The starting design is a 91-residue minibinder set against a helix-turn-helix regulatory protein of the LysR family, from Actinomycetes.

Target sequence: MNERELQAFVSVAQHGRMDLAARSLGYSQPAVSYQIKCLEQTLGTRLFARNSNGAVLTRAGRLMLPSAQAVLVLMAGIKTSTTVNVPVAA

Starting design: DDEDEVEVNISKEDAKELKKFIDILKKNGTLSKKELEELAKVVDKIDYSGKMKLTAKDMKLFFGLIIAGKFYKDNPNSVEKYNQIFKFVLQ

Predicted complex (target, then binder):
Amino acid sequence: MNERELQAFVSVAQHGRMDLAARSLGYSQPAVSYQIKCLEQTLGTRLFARNSNGAVLTRAGRLMLPSAQAVLVLMAGIKTSTTVNVPVAA
Amino acid sequence: DDEDEVEVNISKEDAKELKKFIDILKKNGTLSKKELEELAKVVDKIDYSGKMKLTAKDMKLFFGLIIAGKFYKDNPNSVEKYNQIFKFVLQ
């Protein structure tokens, strides 16, 4: 399990569609799907319902989302543009 | 709904090990550096061959522990960050 897999999971959960999440992350849709499959294998449970048209969270997915978001905030926040978080210089 | 159980593929032995960390978090609110190191070892060697059911409440902590253990292996110098994750999940 890695940050890329958590980013894929959170992005799909937030956008509600795998294609939109893939665009947002700059990955192909198959790459996003693969990352989620790897994450599900690591956690031993499905995080999204089988219907591919929209990414609907399972109960396990809804329970995991807060943990995944918290980790991404703490680990990946430094990779986000700093212009939003730049202290007021003036 | 609130107390509905969620099934996860994990051995009984590994689930029992992870429940020890759940109990520590429920009692203390945090894990020590040593406990995080032990957690990372347990998570690294999880056997996904079994089946376990956990309550929704315990499943949140279970996910938090697995994720933290996986990331701690590569980022061992951030004990306070992992405890912030656990505090958020515990609410």

The binder's third helix lays Met59, Phe63, Ile67 and Phe71 on a largely hydrophobic target surface that includes Leu6, Leu43, Leu63, Met64 and Val71. Its fourth helix covers the target from Pro66 to Leu74, while its first strand runs beside the target's loop at Gly44. Every structure and binding effect described here is predicted by computation, not measured.

The first trial changes methionine 59 to leucine, and the calculation favors it. Methionine, in the third helix, rests on the target's Leu63; leucine keeps that contact and adds Ala60. Its branched side chain plausibly fits this nonpolar patch more snugly, although hydrogen bonds also shift elsewhere. Leu59 is carried forward.

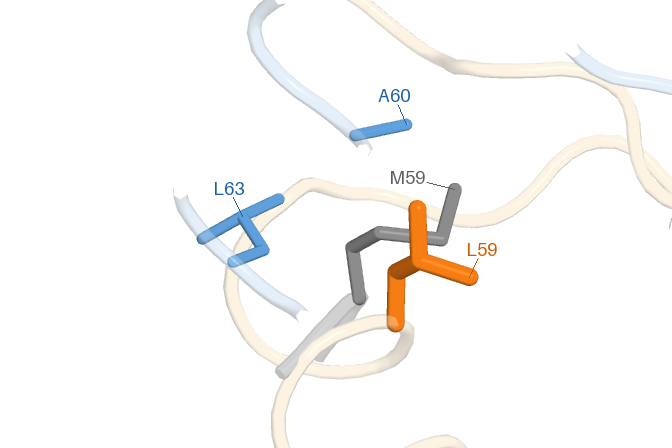
Methionine 59 to leucine beside the target's Ala60 and Leu63, with the old side chain gray, the new one orange and target residues blue. Throughout, dashed lines are the polar contacts of just the one model drawn; the description keeps to bonds found in a majority of the models.

Aspartate 4 to glutamate leaves the modelled interaction about as strong as before. In the best design so far, this loop aspartate forms a salt bridge with the target's Arg59, which the longer glutamate only grazes. The bridge apparently matters little, and Asp4 stays.

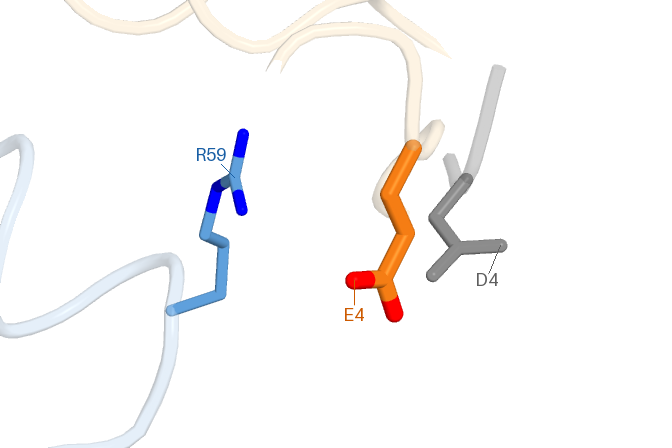
Aspartate 4 to glutamate, with the target's Arg59.

The next trial combines phenylalanine 63 to alanine with valine 89 to lysine, and is strongly disfavored by the calculation. No reliable bound arrangement emerges. The binder's Phe63 spans the target's Leu43, Ala60, Leu63 and Met64, whereas its Val89 merely brushes the target's Ser67. Removing the ring is the likelier cause, but the pair cannot be separated.

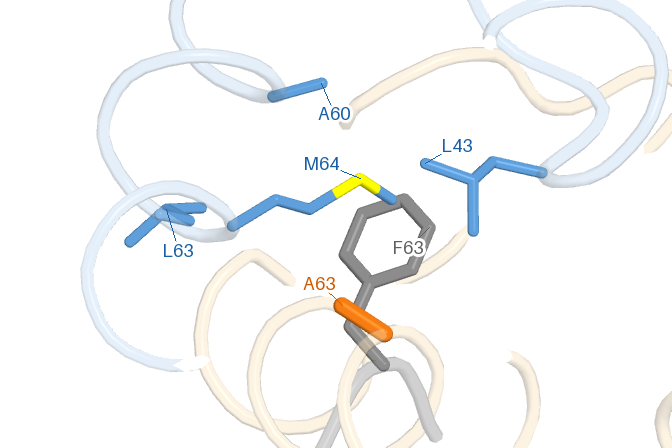
Phenylalanine 63 to alanine, with the target's Leu43, Ala60, Leu63 and Met64.

With valine 6 to phenylalanine, the modelled interaction gets weaker. This strand valine hardly reaches the target's Thr45 and Ala60, while the ring lies against Arg59, Ala60 and Leu63. Meanwhile the binder's Ala56 loses the target's Leu63, so in this setting the ring may simply displace a neighbor. It is not kept.

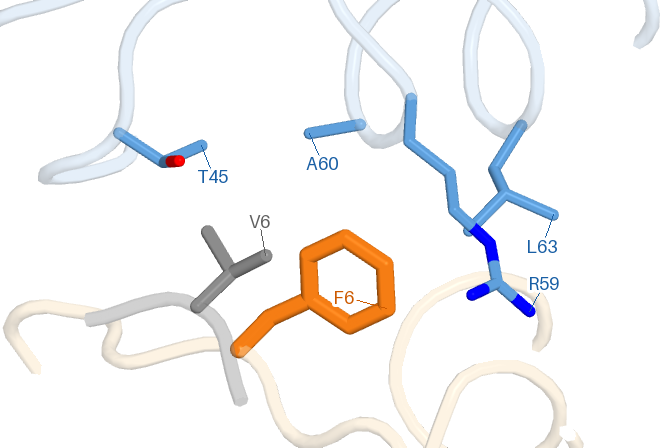
Valine 6 to phenylalanine, with the target's Thr45, Arg59, Ala60 and Leu63.

Glutamate 7 to asparagine, lysine 60 to leucine, phenylalanine 63 to valine and isoleucine 66 to leucine together give a design far less likely to bind, by the model. Its placement is uncertain. The binder's Glu7 had only glancing contacts, Lys60 rested on the target's Leu63, and Ile66 on its Met1. Valine probably cannot fill the space of the binder's Phe63, though any of these mutations could contribute.

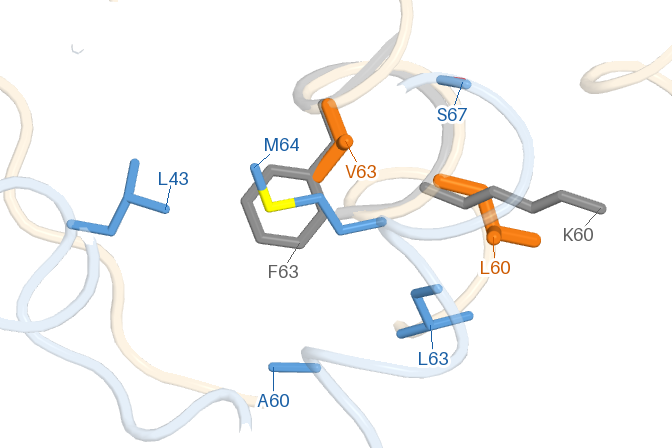
Phenylalanine 63 to valine and lysine 60 to leucine, laid onto the earlier design's pose, with the target's Leu43, Ala60, Leu63, Met64 and Ser67.

Pairing glutamate 7 to glutamine with asparagine 9 to proline is computed to be very unfavorable, and the model cannot settle on a complex. The binder's Asn9 hydrogen-bonds to the target's backbone at Gln41, Thr42 and Leu43, the last through its own backbone. Proline has neither a backbone NH nor a polar side chain, so it could break this attachment. The glutamine's share is unknown.

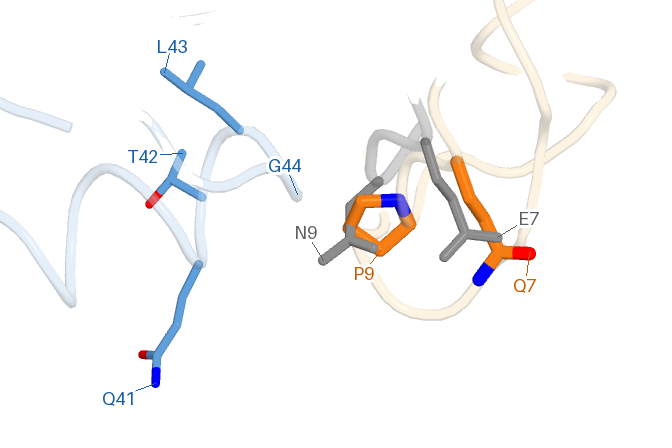
Asparagine 9 to proline and glutamate 7 to glutamine, with the target's Gln41, Thr42, Leu43 and Gly44.

Isoleucine 67 to glutamine, made alone, is heavily disfavored by the calculation. Isoleucine sits among the target's Met1, Leu6, Met64, Ser67, Ala68 and Val71; with glutamine, no trustworthy complex forms. Burying a polar amide in such oily surroundings would cost it its hydrogen bonds to water.

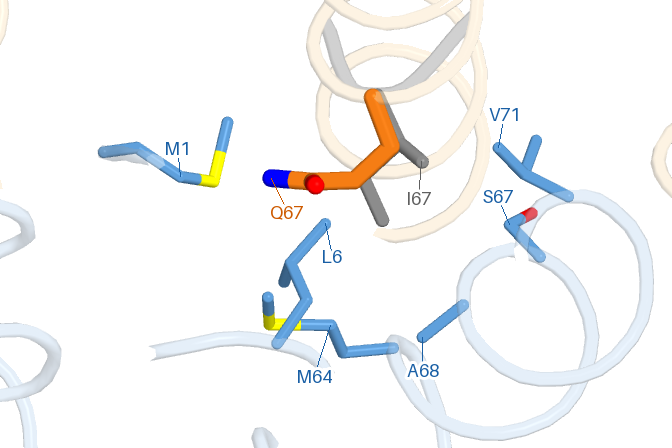
Isoleucine 67 to glutamine, laid onto the earlier design's pose, with the target's Met1, Leu6, Met64, Ser67, Ala68 and Val71.

When phenylalanine 62 changes to tyrosine, the modelled interaction gets stronger. The phenylalanine, in the third helix, has no consistent target contact, but tyrosine hydrogen-bonds to the backbone of the target's Leu43. The added hydroxyl likely helps secure this edge of the interface. Nearby, the binder's Glu7 and Tyr48 gain hydrogen bonds to the target's Thr45 and Thr42, respectively. Tyr62 is retained.

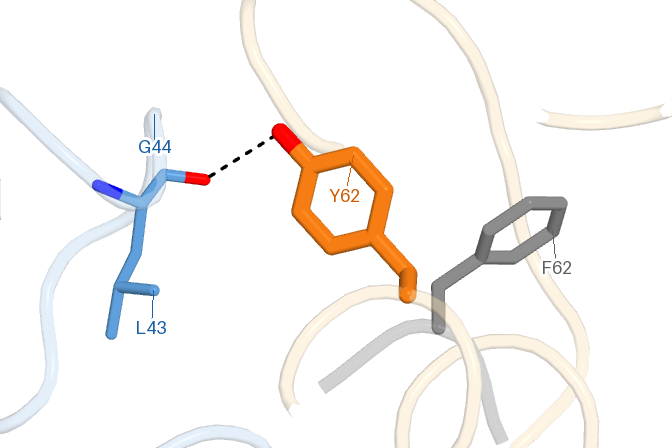
Phenylalanine 62 to tyrosine, with the target's Leu43 and Gly44.

Alanine 56 to proline together with isoleucine 85 to leucine is computed to be favorable. Proline touches the target's Leu63 just as alanine does, and leucine, in the fourth helix, keeps the target's Val71 but gives up Leu74. These contacts do not explain the gain, and neither mutation can be credited alone. Both join the best design so far.

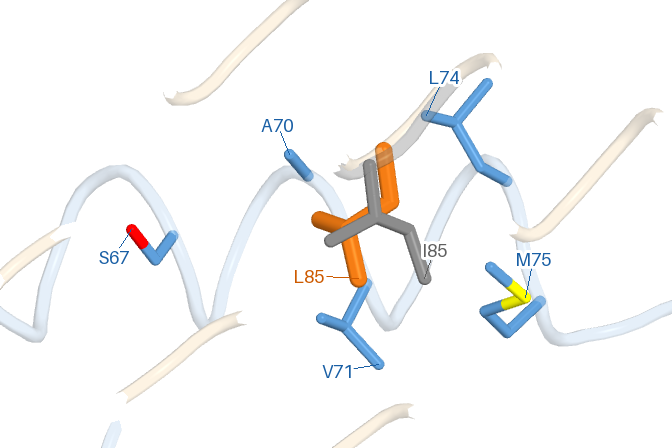
Isoleucine 85 to leucine, with the target's Ser67, Ala70, Val71, Leu74 and Met75.

Leucine 85 to phenylalanine, combined with phenylalanine 88 to leucine, makes the modelled interaction much weaker. The new ring at 85 adds the target's Ser67 and Ala70 to Val71, but Leu88 loses the old ring's hold on Pro66 and Ala70. The binder's Tyr62 also stops packing against the target's Leu43. The fourth helix seems to need its bulk where it was.

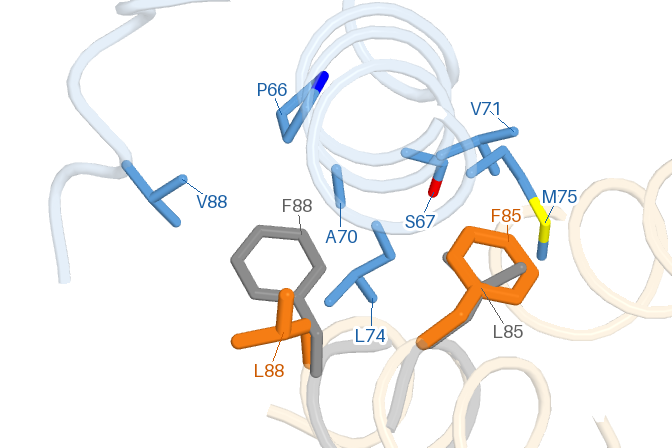
Leucine 85 to phenylalanine and phenylalanine 88 to leucine, with the target's Pro66, Ser67, Ala70, Val71, Leu74, Met75 and Val88.

Isoleucine 67 to valine makes the design more likely to bind, by the model. Valine keeps the target's Met1 and Val71 and releases Met64, which the binder's Leu59 picks up. The binder's Phe63 shifts from the target's Thr45 and Ala60 toward Leu6 and Ser67. Unlike glutamine, valine stays nonpolar, and its smaller size may let the helix settle better. Val67 goes forward.

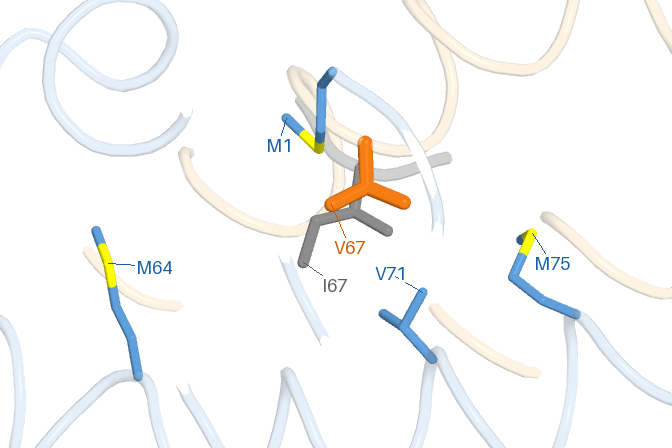
Isoleucine 67 to valine, with the target's Met1, Met64, Val71 and Met75.

Another trial makes glutamate 7 to aspartate, phenylalanine 63 to asparagine, lysine 81 to arginine and valine 89 to glutamate; the calculation strongly disfavors the set. No dependable binding geometry remains. The binder's Lys81 and Val89 only skim the target, and Glu7 bonds through its backbone, which aspartate shares. Suspicion therefore falls on the polar asparagine replacing a ring that lies against the target's Leu6, Leu43 and Met64, without proof.

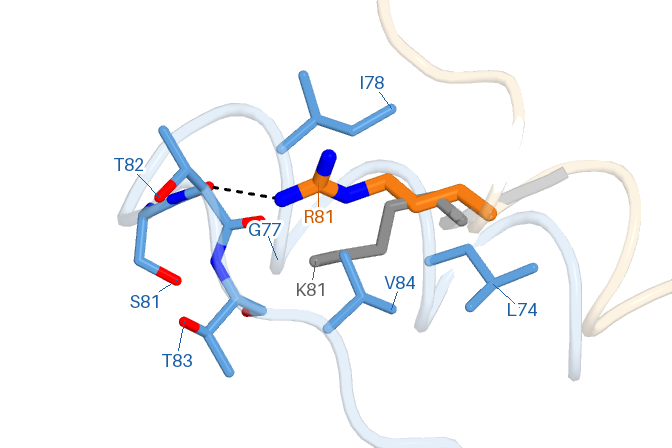
Lysine 81 to arginine, with the target's Leu74, Gly77, Ile78, Ser81, Thr82, Thr83 and Val84.

Glutamate 3 to alanine is computed to be roughly neutral. The loop glutamate has no lasting target contact, while alanine makes a backbone hydrogen bond to the target's Arg59. A bond so near the chain's end may be worth little, and Glu3 remains.

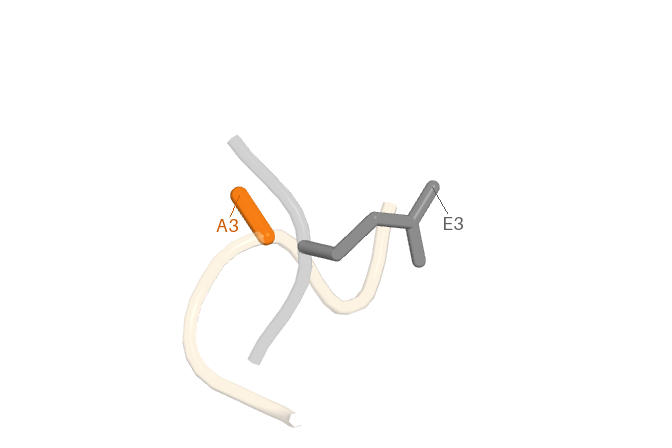
Glutamate 3 to alanine, with no target residue close enough to be drawn.

Tyrosine 48 to lysine also leaves predicted binding essentially unchanged. Both side chains reach from a binder loop to the target's Gln41, Thr42 and Gly44, and the hydrogen bond to its backbone moves from Thr42 to Gln41. A long side chain with a donor at its tip seems sufficient. Tyr48 stays.

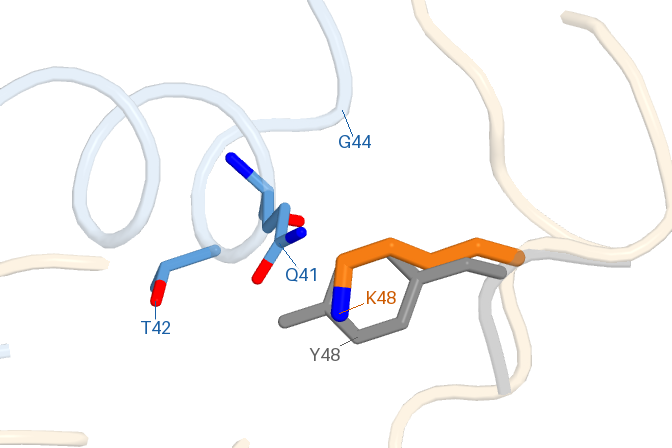
Tyrosine 48 to lysine, with the target's Gln41, Thr42 and Gly44.

Valine 6 to glutamine with tyrosine 48 to serine is far less likely to bind, by the model. Glutamine trades packing on the target's Arg59 and Ala60 for a hydrogen bond to Thr45, and the binder's Glu7 loses its own bond there. The short serine no longer holds the target at all. Either mutation could loosen this side of the interface.

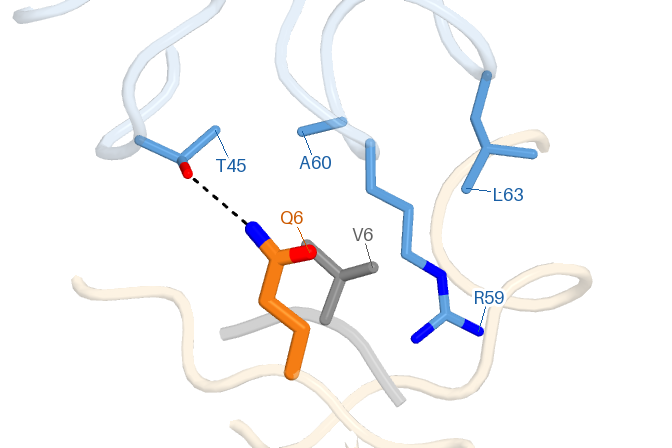
Valine 6 to glutamine, with the target's Thr45, Arg59, Ala60 and Leu63.

Aspartate 4 to glutamate, valine 6 to phenylalanine, asparagine 9 to aspartate and lysine 57 to leucine are made together, and the modelled interaction gets stronger. Phe6 adds the target's Leu63 to Arg59 and Ala60; the binder's Pro56 leaves that leucine as its Lys60 arrives. Asp9 preserves the backbone bond to the target's Gly44, and neither Glu4 nor Leu57 makes steady contact. Since Phe6 alone was disfavored earlier, its companions or the intervening mutations presumably matter, but the contacts do not show how. The whole set is kept.

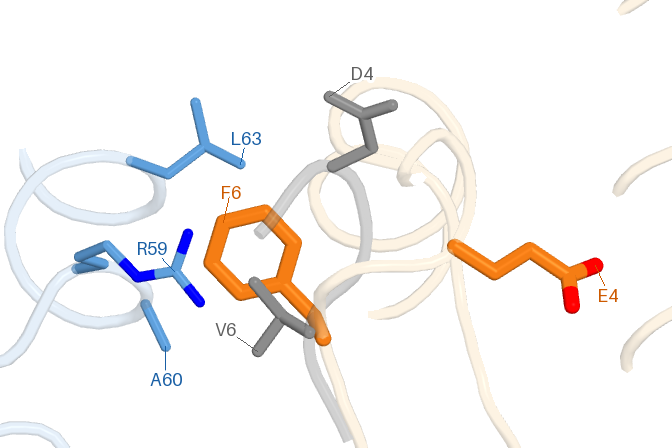
Valine 6 to phenylalanine and aspartate 4 to glutamate, with the target's Arg59, Ala60 and Leu63.

This design is the best overall, with a confidently modelled interface and a large predicted advantage over the start. It carries Glu4, Phe6, Asp9, Pro56, Leu57, Leu59, Tyr62, Val67 and Leu85.

Final design: DDEEEFEVDISKEDAKELKKFIDILKKNGTLSKKELEELAKVVDKIDYSGKMKLTPLDLKLYFGLIVAGKFYKDNPNSVEKYNQLFKFVLQ

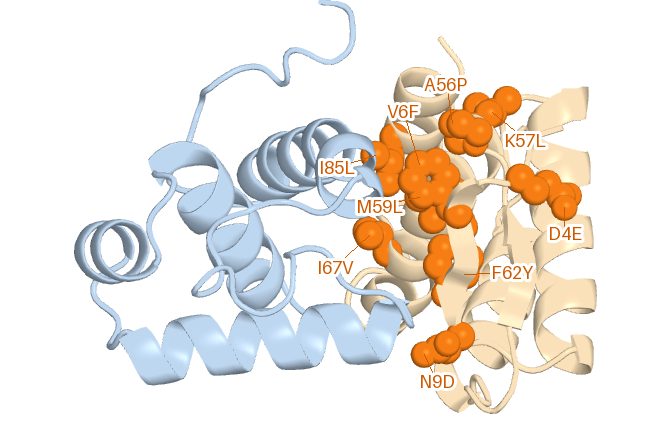
The whole final complex, with the target pale blue, the binder pale orange and side chains that differ from the start as orange spheres.

Against this target, the predictions favor a nonpolar face on the binder's third helix: leucine at 59 against the target's Ala60, Leu63 and Met64, an aromatic ring at 63 between its Leu6, Leu43 and Met64, and a compact valine at 67 beside its Met1 and Val71. On the fourth helix, they favor Leu85 with Phe88 over the reverse arrangement.

Along the target's stretch from Gln41 to Thr45, the predictions favor hydrogen bonds, supplied by the binder's Tyr62, its strand backbone at 7 and 9, and a long donor side chain at 48. Phenylalanine at binder position 6 depends on context, and polar contacts to the target's Arg59 appear to add little. The clearest thing to avoid is a polar amide at binder position 67. Small or polar replacements at 63, proline at 9, and glutamine at 6 with serine at 48 are also disfavored by the calculation, though each is seen only in combination.